# Side-chain swaps in a minibinder

The target is the protein annotated as "RNA signal recognition particle 4.5S RNA".

Target sequence: MAYVDGFVLPVPKKNLDAYKRMARKAGKVWMEHGALDFKECAGDDLNIPGMLSFPKAMKLKPGETVLFSWITYKSRAHRDKVNKKVMADPRLSEGPNAMPFDPKRMMYGGFKTLVDLNPTRTK

Starting minibinder: MKKISEEEYKEDMKELKELYEKQVEKGNEGNAMMLAFIMKILANARGDKEKYKELAEILKKFEEKLN

The two are predicted to dock like this:
């Protein structure tokens, strides 16, 4: 059963280019260690009246946008294996980096797939 | 991009370390690993080389448990 890690976080718009570069590097590392898919998406159409919104839930500040990202794995066990390798990989946390986001404002968690109308894809 | 302040860094790392230790005590290895990873990213961004090395070693131990 496929497994998904989900991320939702605010990012200052002025940092989007730096965030994109970091995310591309991070995504390559996740895919190299066996992740099935890696997506990084910027918020666009987020204000729907009468609903709790991503900007409100994230307490978005002026000049910020919301990033929505996910990583797909073969199973919970595969996800744990991949994440142990990725989190030990120095490429994600080494070198002259400024952090383009505040990790204390990031939402993160793992999700079991309940419905899959397009079975686990191959590249 | 702006570095976080020294005071903010110290507060963040103290809070994250306390959470990390609680997760280790409870046996919540996945949570502990994620908290250590976040701390490593913060330490690198701050230039705290000694804390970075400590956290890198911790994460290597989690990786070694894969077998």

However plausible they look, the structures and binding effects described here are computed predictions, not measurements.

## The rim near target Ala88 and Pro103

What does E63W do in the binder's third helix? It scores far below the starting design, which remains the current lead. Glu63 lies against the target's Lys85 and Ala88, whereas the tryptophan variant cannot be placed reliably on the target. A flexible, acidic side chain may suit this lysine-rich stretch better than a bulky ring.

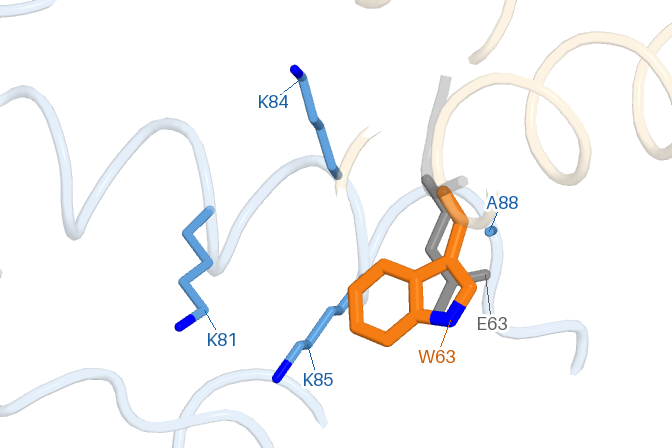
E63W laid onto the earlier pose near target Lys85 and Ala88, with the old side chain gray, the new one orange and target residues blue. The close-ups each come from a single predicted structure, whose polar contacts are dashed; a bond that most other predictions lack is treated as absent in the text.

How about L42F, in the second helix? This swap is predicted to weaken binding. Leu42 only grazes the target's Met99 and Pro103. Phenylalanine sits more fully against Pro103, but binder Met33 loses contact with target Asn83, so a closer local fit need not improve the whole interface.

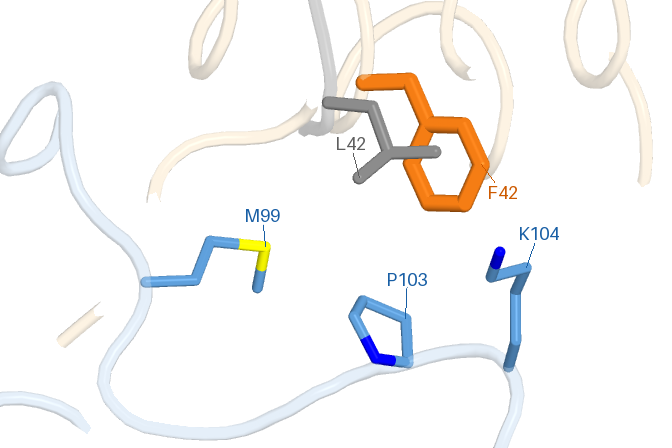
L42F beside target Met99, Pro103 and Lys104.

## Along the target from Met87 to Gly95

What happens when M34H and Y52H put histidines in the second and third helices? The variant is inferior by the score. His34 keeps methionine's contacts with target Met87 and Tyr108, though it is more polar. Tyr52 rests on target Ser93 and Glu94; His52 hydrogen-bonds to the Ser93 backbone but leaves Glu94. Binder Glu29 also loses its salt bridge to target Lys84, and neither swap can be blamed alone.

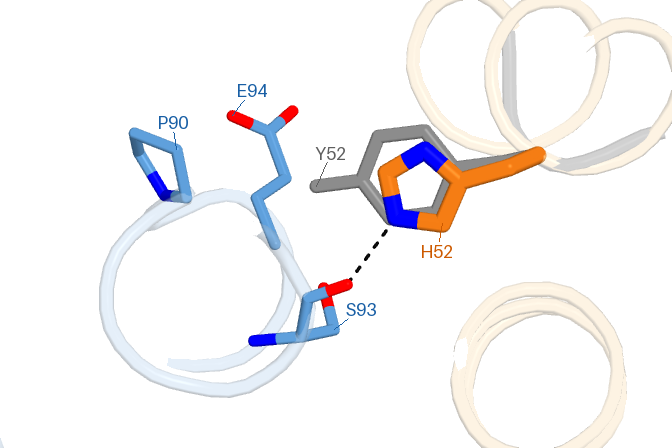
Y52H with target Pro90, Ser93 and Glu94.

Can the middle of the second helix take a charge, as in F37K? The predicted binding is much weaker. Phe37 nestles against the target's Met87 and Leu92, and with lysine no dependable binding arrangement emerges. Burying a charge against these greasy side chains is probably costly.

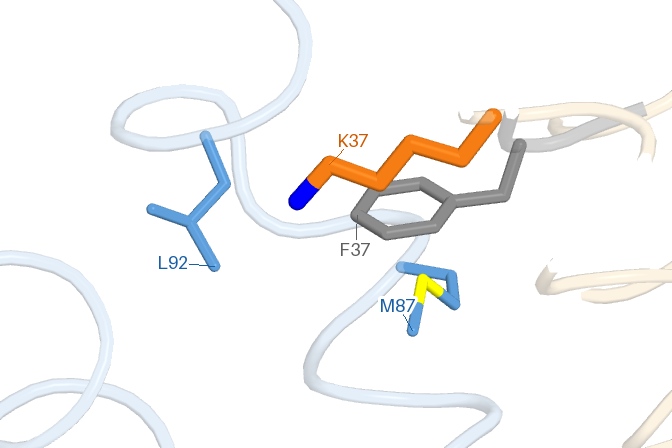
F37K near target Met87 and Leu92.

What about E29W and F37Q, both in the second helix? Together they score far below the current lead. Tryptophan cannot form Glu29's salt bridge to target Lys84, and glutamine replaces the ring facing target Met87 and Leu92 with a polar amide. The modelled complex is uncertain, and the two effects cannot be separated.

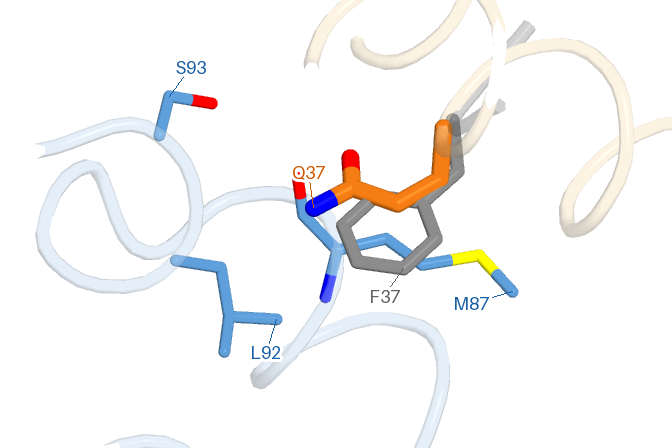
F37Q near target Met87, Leu92 and Ser93.

How does N44R fare, farther along that helix? It is predicted to weaken binding. Asn44 hydrogen-bonds to the backbone of target Ser93 and Gly95 while leaning on Ser93 and Glu94. The longer arginine merely brushes target Ser93, Gly95 and Asn97, suggesting that the short amide has the reach this backbone needs.

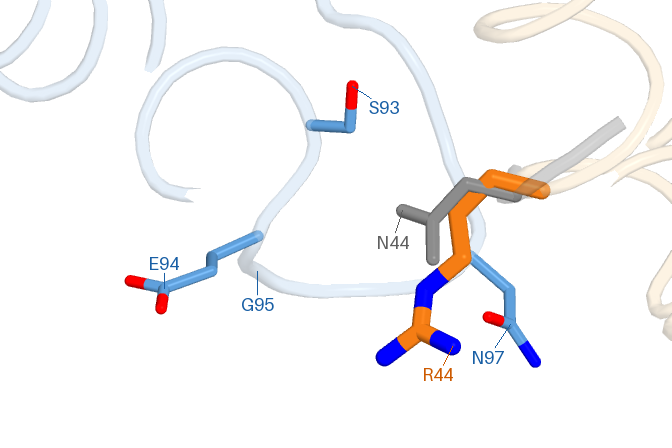
N44R with target Ser93, Glu94, Gly95 and Asn97.

And a ring at the same position, N44Y? This variant also scores below the current lead. Tyrosine stays against target Ser93 and Glu94, and binder Tyr52 gains a hydrogen bond to Glu94. Asparagine's backbone hydrogen bonds are again missing, however, and surface contact seems a poor substitute.

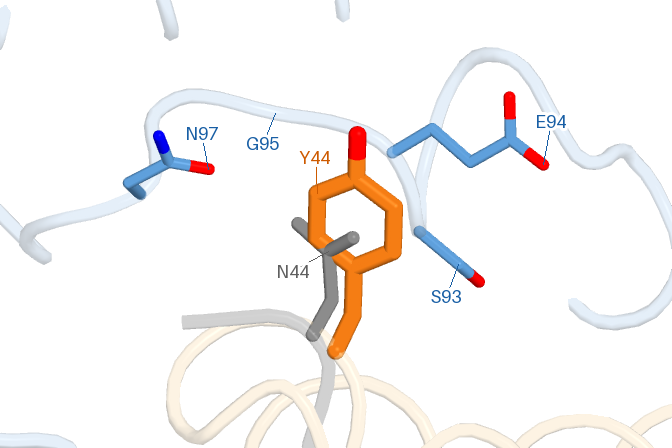
N44Y with target Ser93, Glu94, Gly95 and Asn97.

What comes of L59F in the third helix? It is inferior by the score. Leu59 meets the target's Met87 and Ala88, but the phenylalanine variant has no trustworthy placement. The larger, rigid ring might crowd this target helix, though there are no reliable contacts to confirm that.

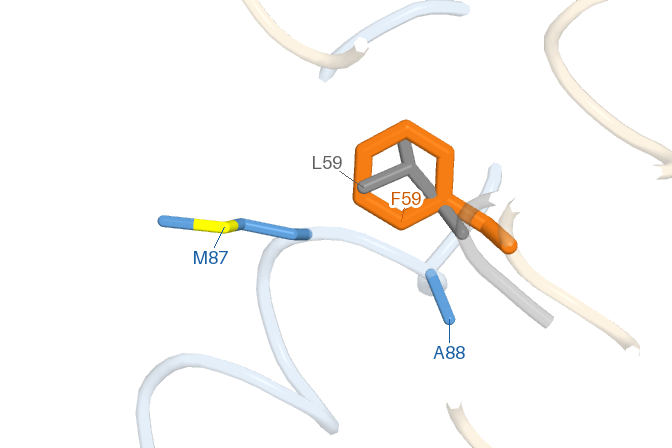
L59F near target Met87 and Ala88.

What if F37I and I38A shrink neighboring side chains in the second helix? The pair is predicted to weaken binding sharply. Phe37 ordinarily covers target Met87 and Leu92, and Ile38 touches target Pro103; after the swaps, the binder's position is unclear. Both replacements are nonpolar, so size and shape appear to matter too.

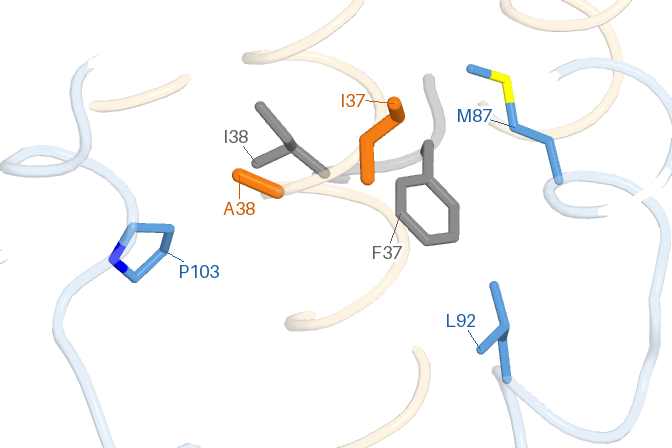
F37I and I38A near target Met87, Leu92 and Pro103.

Where does F37S land on its own? It scores far below the current lead. Small, polar serine offers target Met87 and Leu92 little of phenylalanine's surface, and the binding geometry is again unresolved. Every variant lacking Phe37 shares this fate, which suggests that the ring anchors the interface.

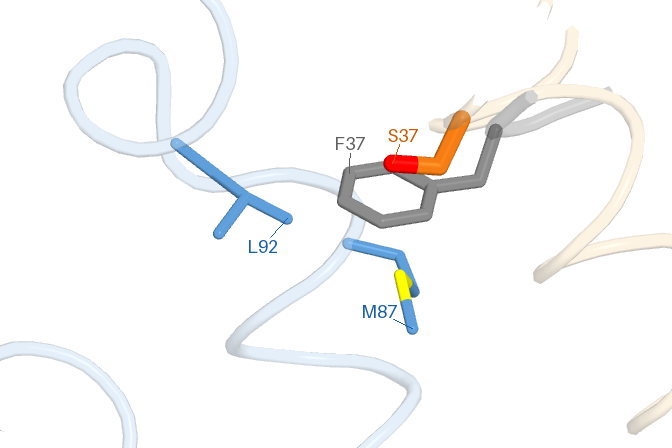
F37S near target Met87 and Leu92.

## Around target Tyr108

What do M34Y and I38K do together in the second helix? They are predicted to weaken binding. Tyr34 retains methionine's contacts with target Met87 and Tyr108, but Lys38 gives up isoleucine's hold on target Pro103 and finds no lasting partner. The salt bridge from binder Glu29 to target Lys84 also disappears. Either swap could be responsible.

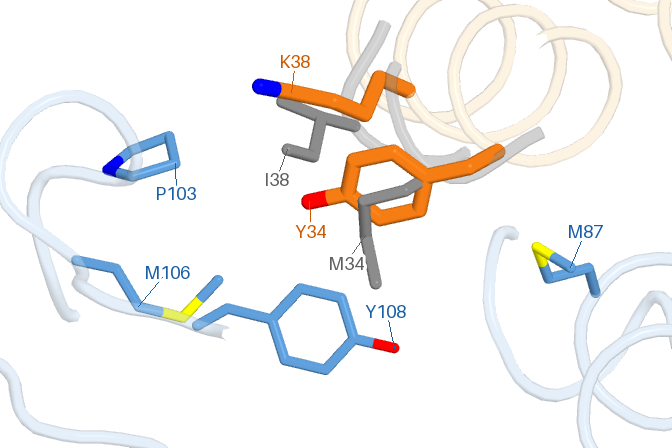
M34Y and I38K with target Met87, Pro103, Met106 and Tyr108.

Does lengthening an amide in that helix, N31Q, make a difference? The variant scores far above the starting design and becomes the current lead, so Gln31 is carried forward. Asn31 has no consistent contact with the target. Glutamine, longer by one carbon, lies against target Tyr108 and hydrogen-bonds to its backbone, apparently because it can now reach that strand.

The neighbors adjust as well: binder Met34 adds target Phe7 and Met106, and binder Ile38 adds target Met99. Some contacts lapse, including binder Leu59's with target Ala88.

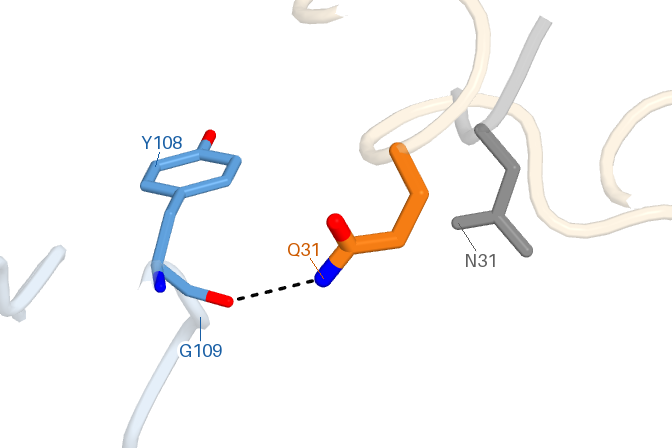
N31Q beside target Tyr108 and Gly109.

With Gln31 in place, how does M34Y do alone? It is inferior to the current lead by the score. Met34 touches target Phe7, Met87, Met106 and Tyr108, whereas tyrosine keeps only Met106 and Tyr108. Flexible methionine probably follows this uneven hydrophobic surface better than a flat ring can.

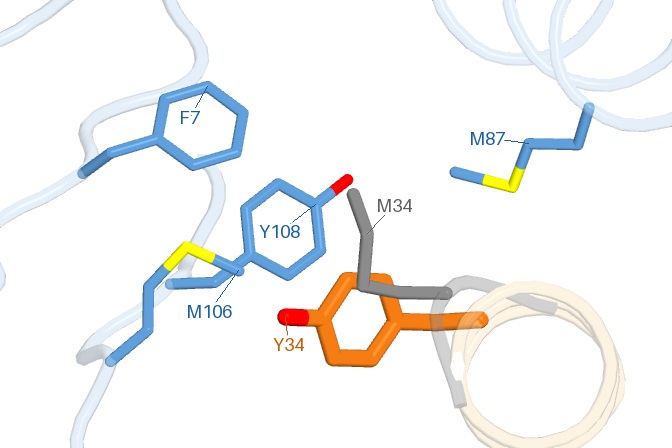
M34Y among target Phe7, Met87, Met106 and Tyr108.

What about M34F, paired with E63Y in the third helix? This combination is predicted to weaken binding greatly. Phe34 loses methionine's contact with target Phe7, while position 63 trades target Lys84 and Ala88 for Lys85. The outcome agrees with other variants carrying rings at these positions, but such modest contact changes do not explain its size.

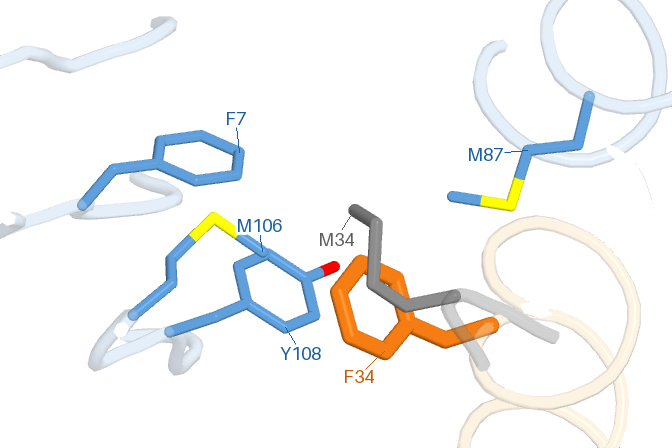
M34F among target Phe7, Met87, Met106 and Tyr108.

## Beside target Ser93 and Glu94

How do I41M in the second helix and Y52A in the third combine? They score far below the current lead. Met41 keeps isoleucine's contact with target Met99 and exchanges Ser93 for Phe101. Ala52 loses tyrosine's hydrogen bond to target Ser93, along with its contact with Ser93 and Glu94. Uncovering this stretch is a plausible cause, although neither swap is tested alone.

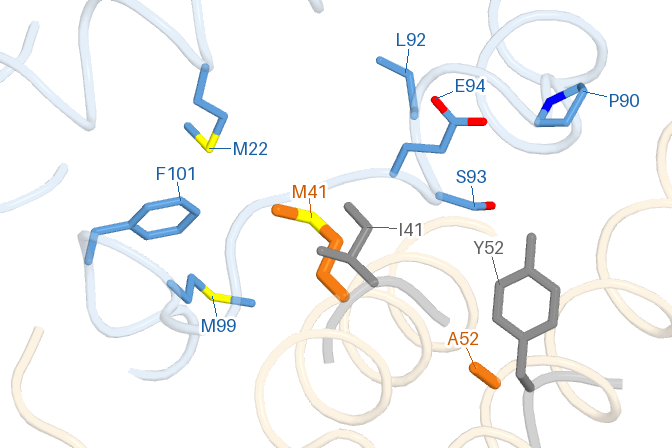
I41M and Y52A with target Ser93, Glu94, Met99 and Phe101.

What follows from N44Q in the second helix and F62K in the third? The pair is predicted to weaken binding. Gln44 still rests on target Ser93 and Glu94 but lacks asparagine's backbone hydrogen bonds, while position 62 skims target Lys84 either way. As with arginine and tyrosine at position 44, the lost bonds are a likely factor: a longer amide seems useful only where there is a gap to span.

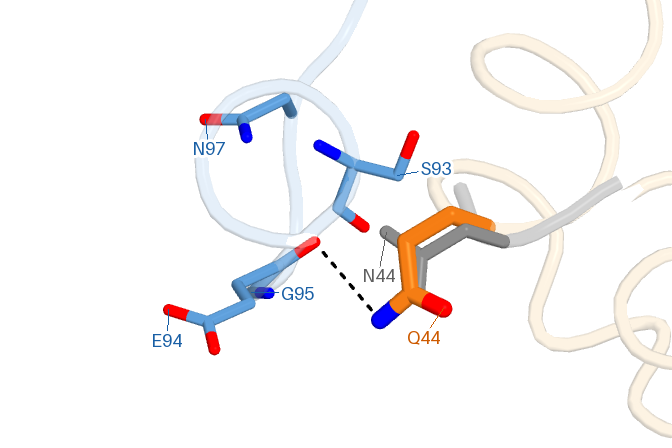
N44Q with target Ser93, Glu94, Gly95 and Asn97.

## The target loop from Met99 to Met106

What do L19R in the first helix and F62Y in the third bring? They are predicted to strengthen binding, and both join Gln31 in the current lead. Leu19 makes no sustained contact, but arginine reaches target Lys104 and hydrogen-bonds to its backbone. Tyr62, like phenylalanine, only grazes target Lys84.

The gain comes even though binder Glu15 loses a salt bridge to target Lys104 and binder Asp12 sits near the similarly charged target Asp102. Arginine's new bond is a tempting explanation, but no variant separates the swaps.

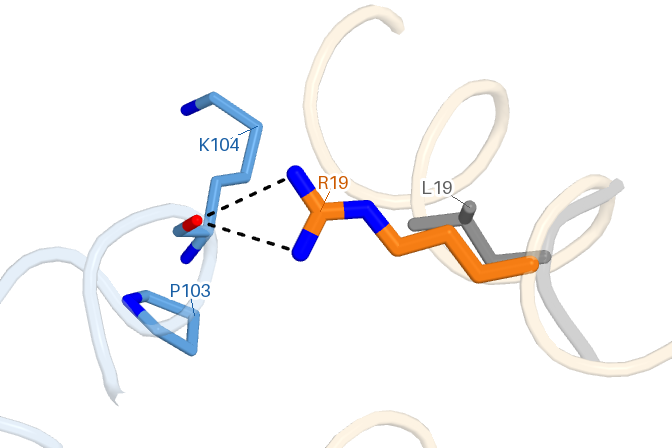
L19R beside target Pro103 and Lys104.

What happens with M33L and I38L in the second helix? The variant scores level with the current lead and is not kept. Leu33 preserves methionine's contacts with target Asn83, Lys84 and Met87. Leu38 stays on target Met99 but exchanges Pro103 for Phe101 and Met106, seemingly an even trade of hydrophobic surface.

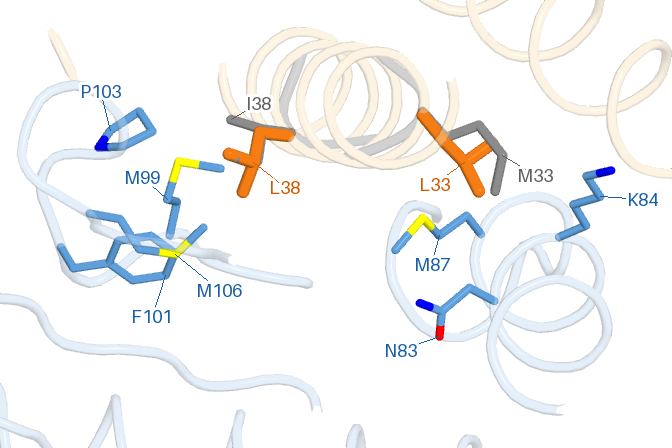
I38L and M33L with target Asn83, Lys84, Met87, Met99, Phe101 and Met106.

And I38L by itself? Predicted binding is essentially unchanged, so Ile38 stays. Leucine keeps isoleucine's contacts with target Met99 and Pro103 and adds Phe101 and Met106. The contacts do not reveal why this wider reach brings no benefit.

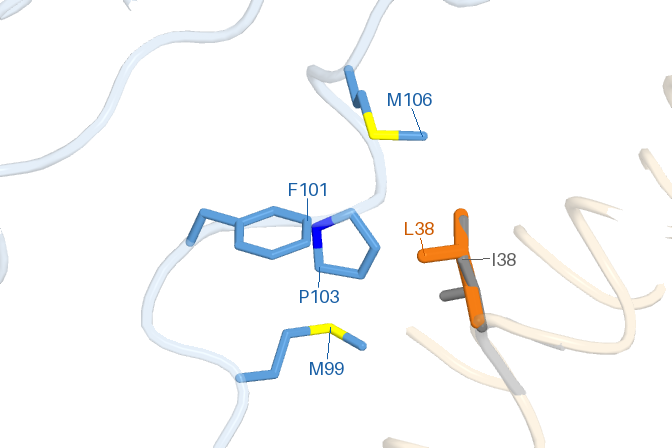
I38L among target Met99, Phe101, Pro103 and Met106.

## What this target wants from a binder

The best design overall carries L19R, N31Q and F62Y. It scores far above the start, and its interface is predicted with confidence.

Final minibinder: MKKISEEEYKEDMKELKERYEKQVEKGNEGQAMMLAFIMKILANARGDKEKYKELAEILKKYEEKLN

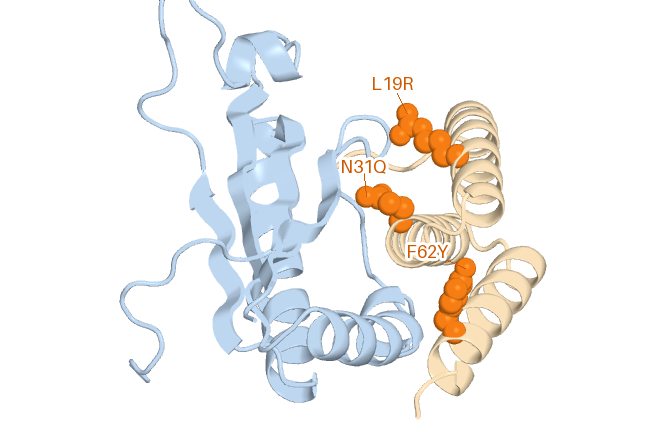
The final complex, with the target pale blue, the binder pale orange and the side chains changed from the start as orange spheres.

The predictions favor a hydrophobic center on the binder's second helix: aromatic Phe37 against target Met87 and Leu92, and flexible Met34 reaching target Phe7, Met87, Met106 and Tyr108. Binder positions 33 and 38 tolerate leucine.

Around that center, they favor polar side chains just long enough to meet the target's backbone: binder Gln31 for target Tyr108, and binder Asn44 for target Ser93 and Gly95. Binder Arg19 at target Lys104 and binder Tyr52 at target Ser93 also look useful, though the evidence comes from paired swaps.

The changes to avoid in the binder, by these predictions, are replacing Phe37, enlarging Asn44, and introducing rings at positions 34, 42, 59 or 63. Matching a side chain's reach to an available backbone partner looks more promising here than adding bulk.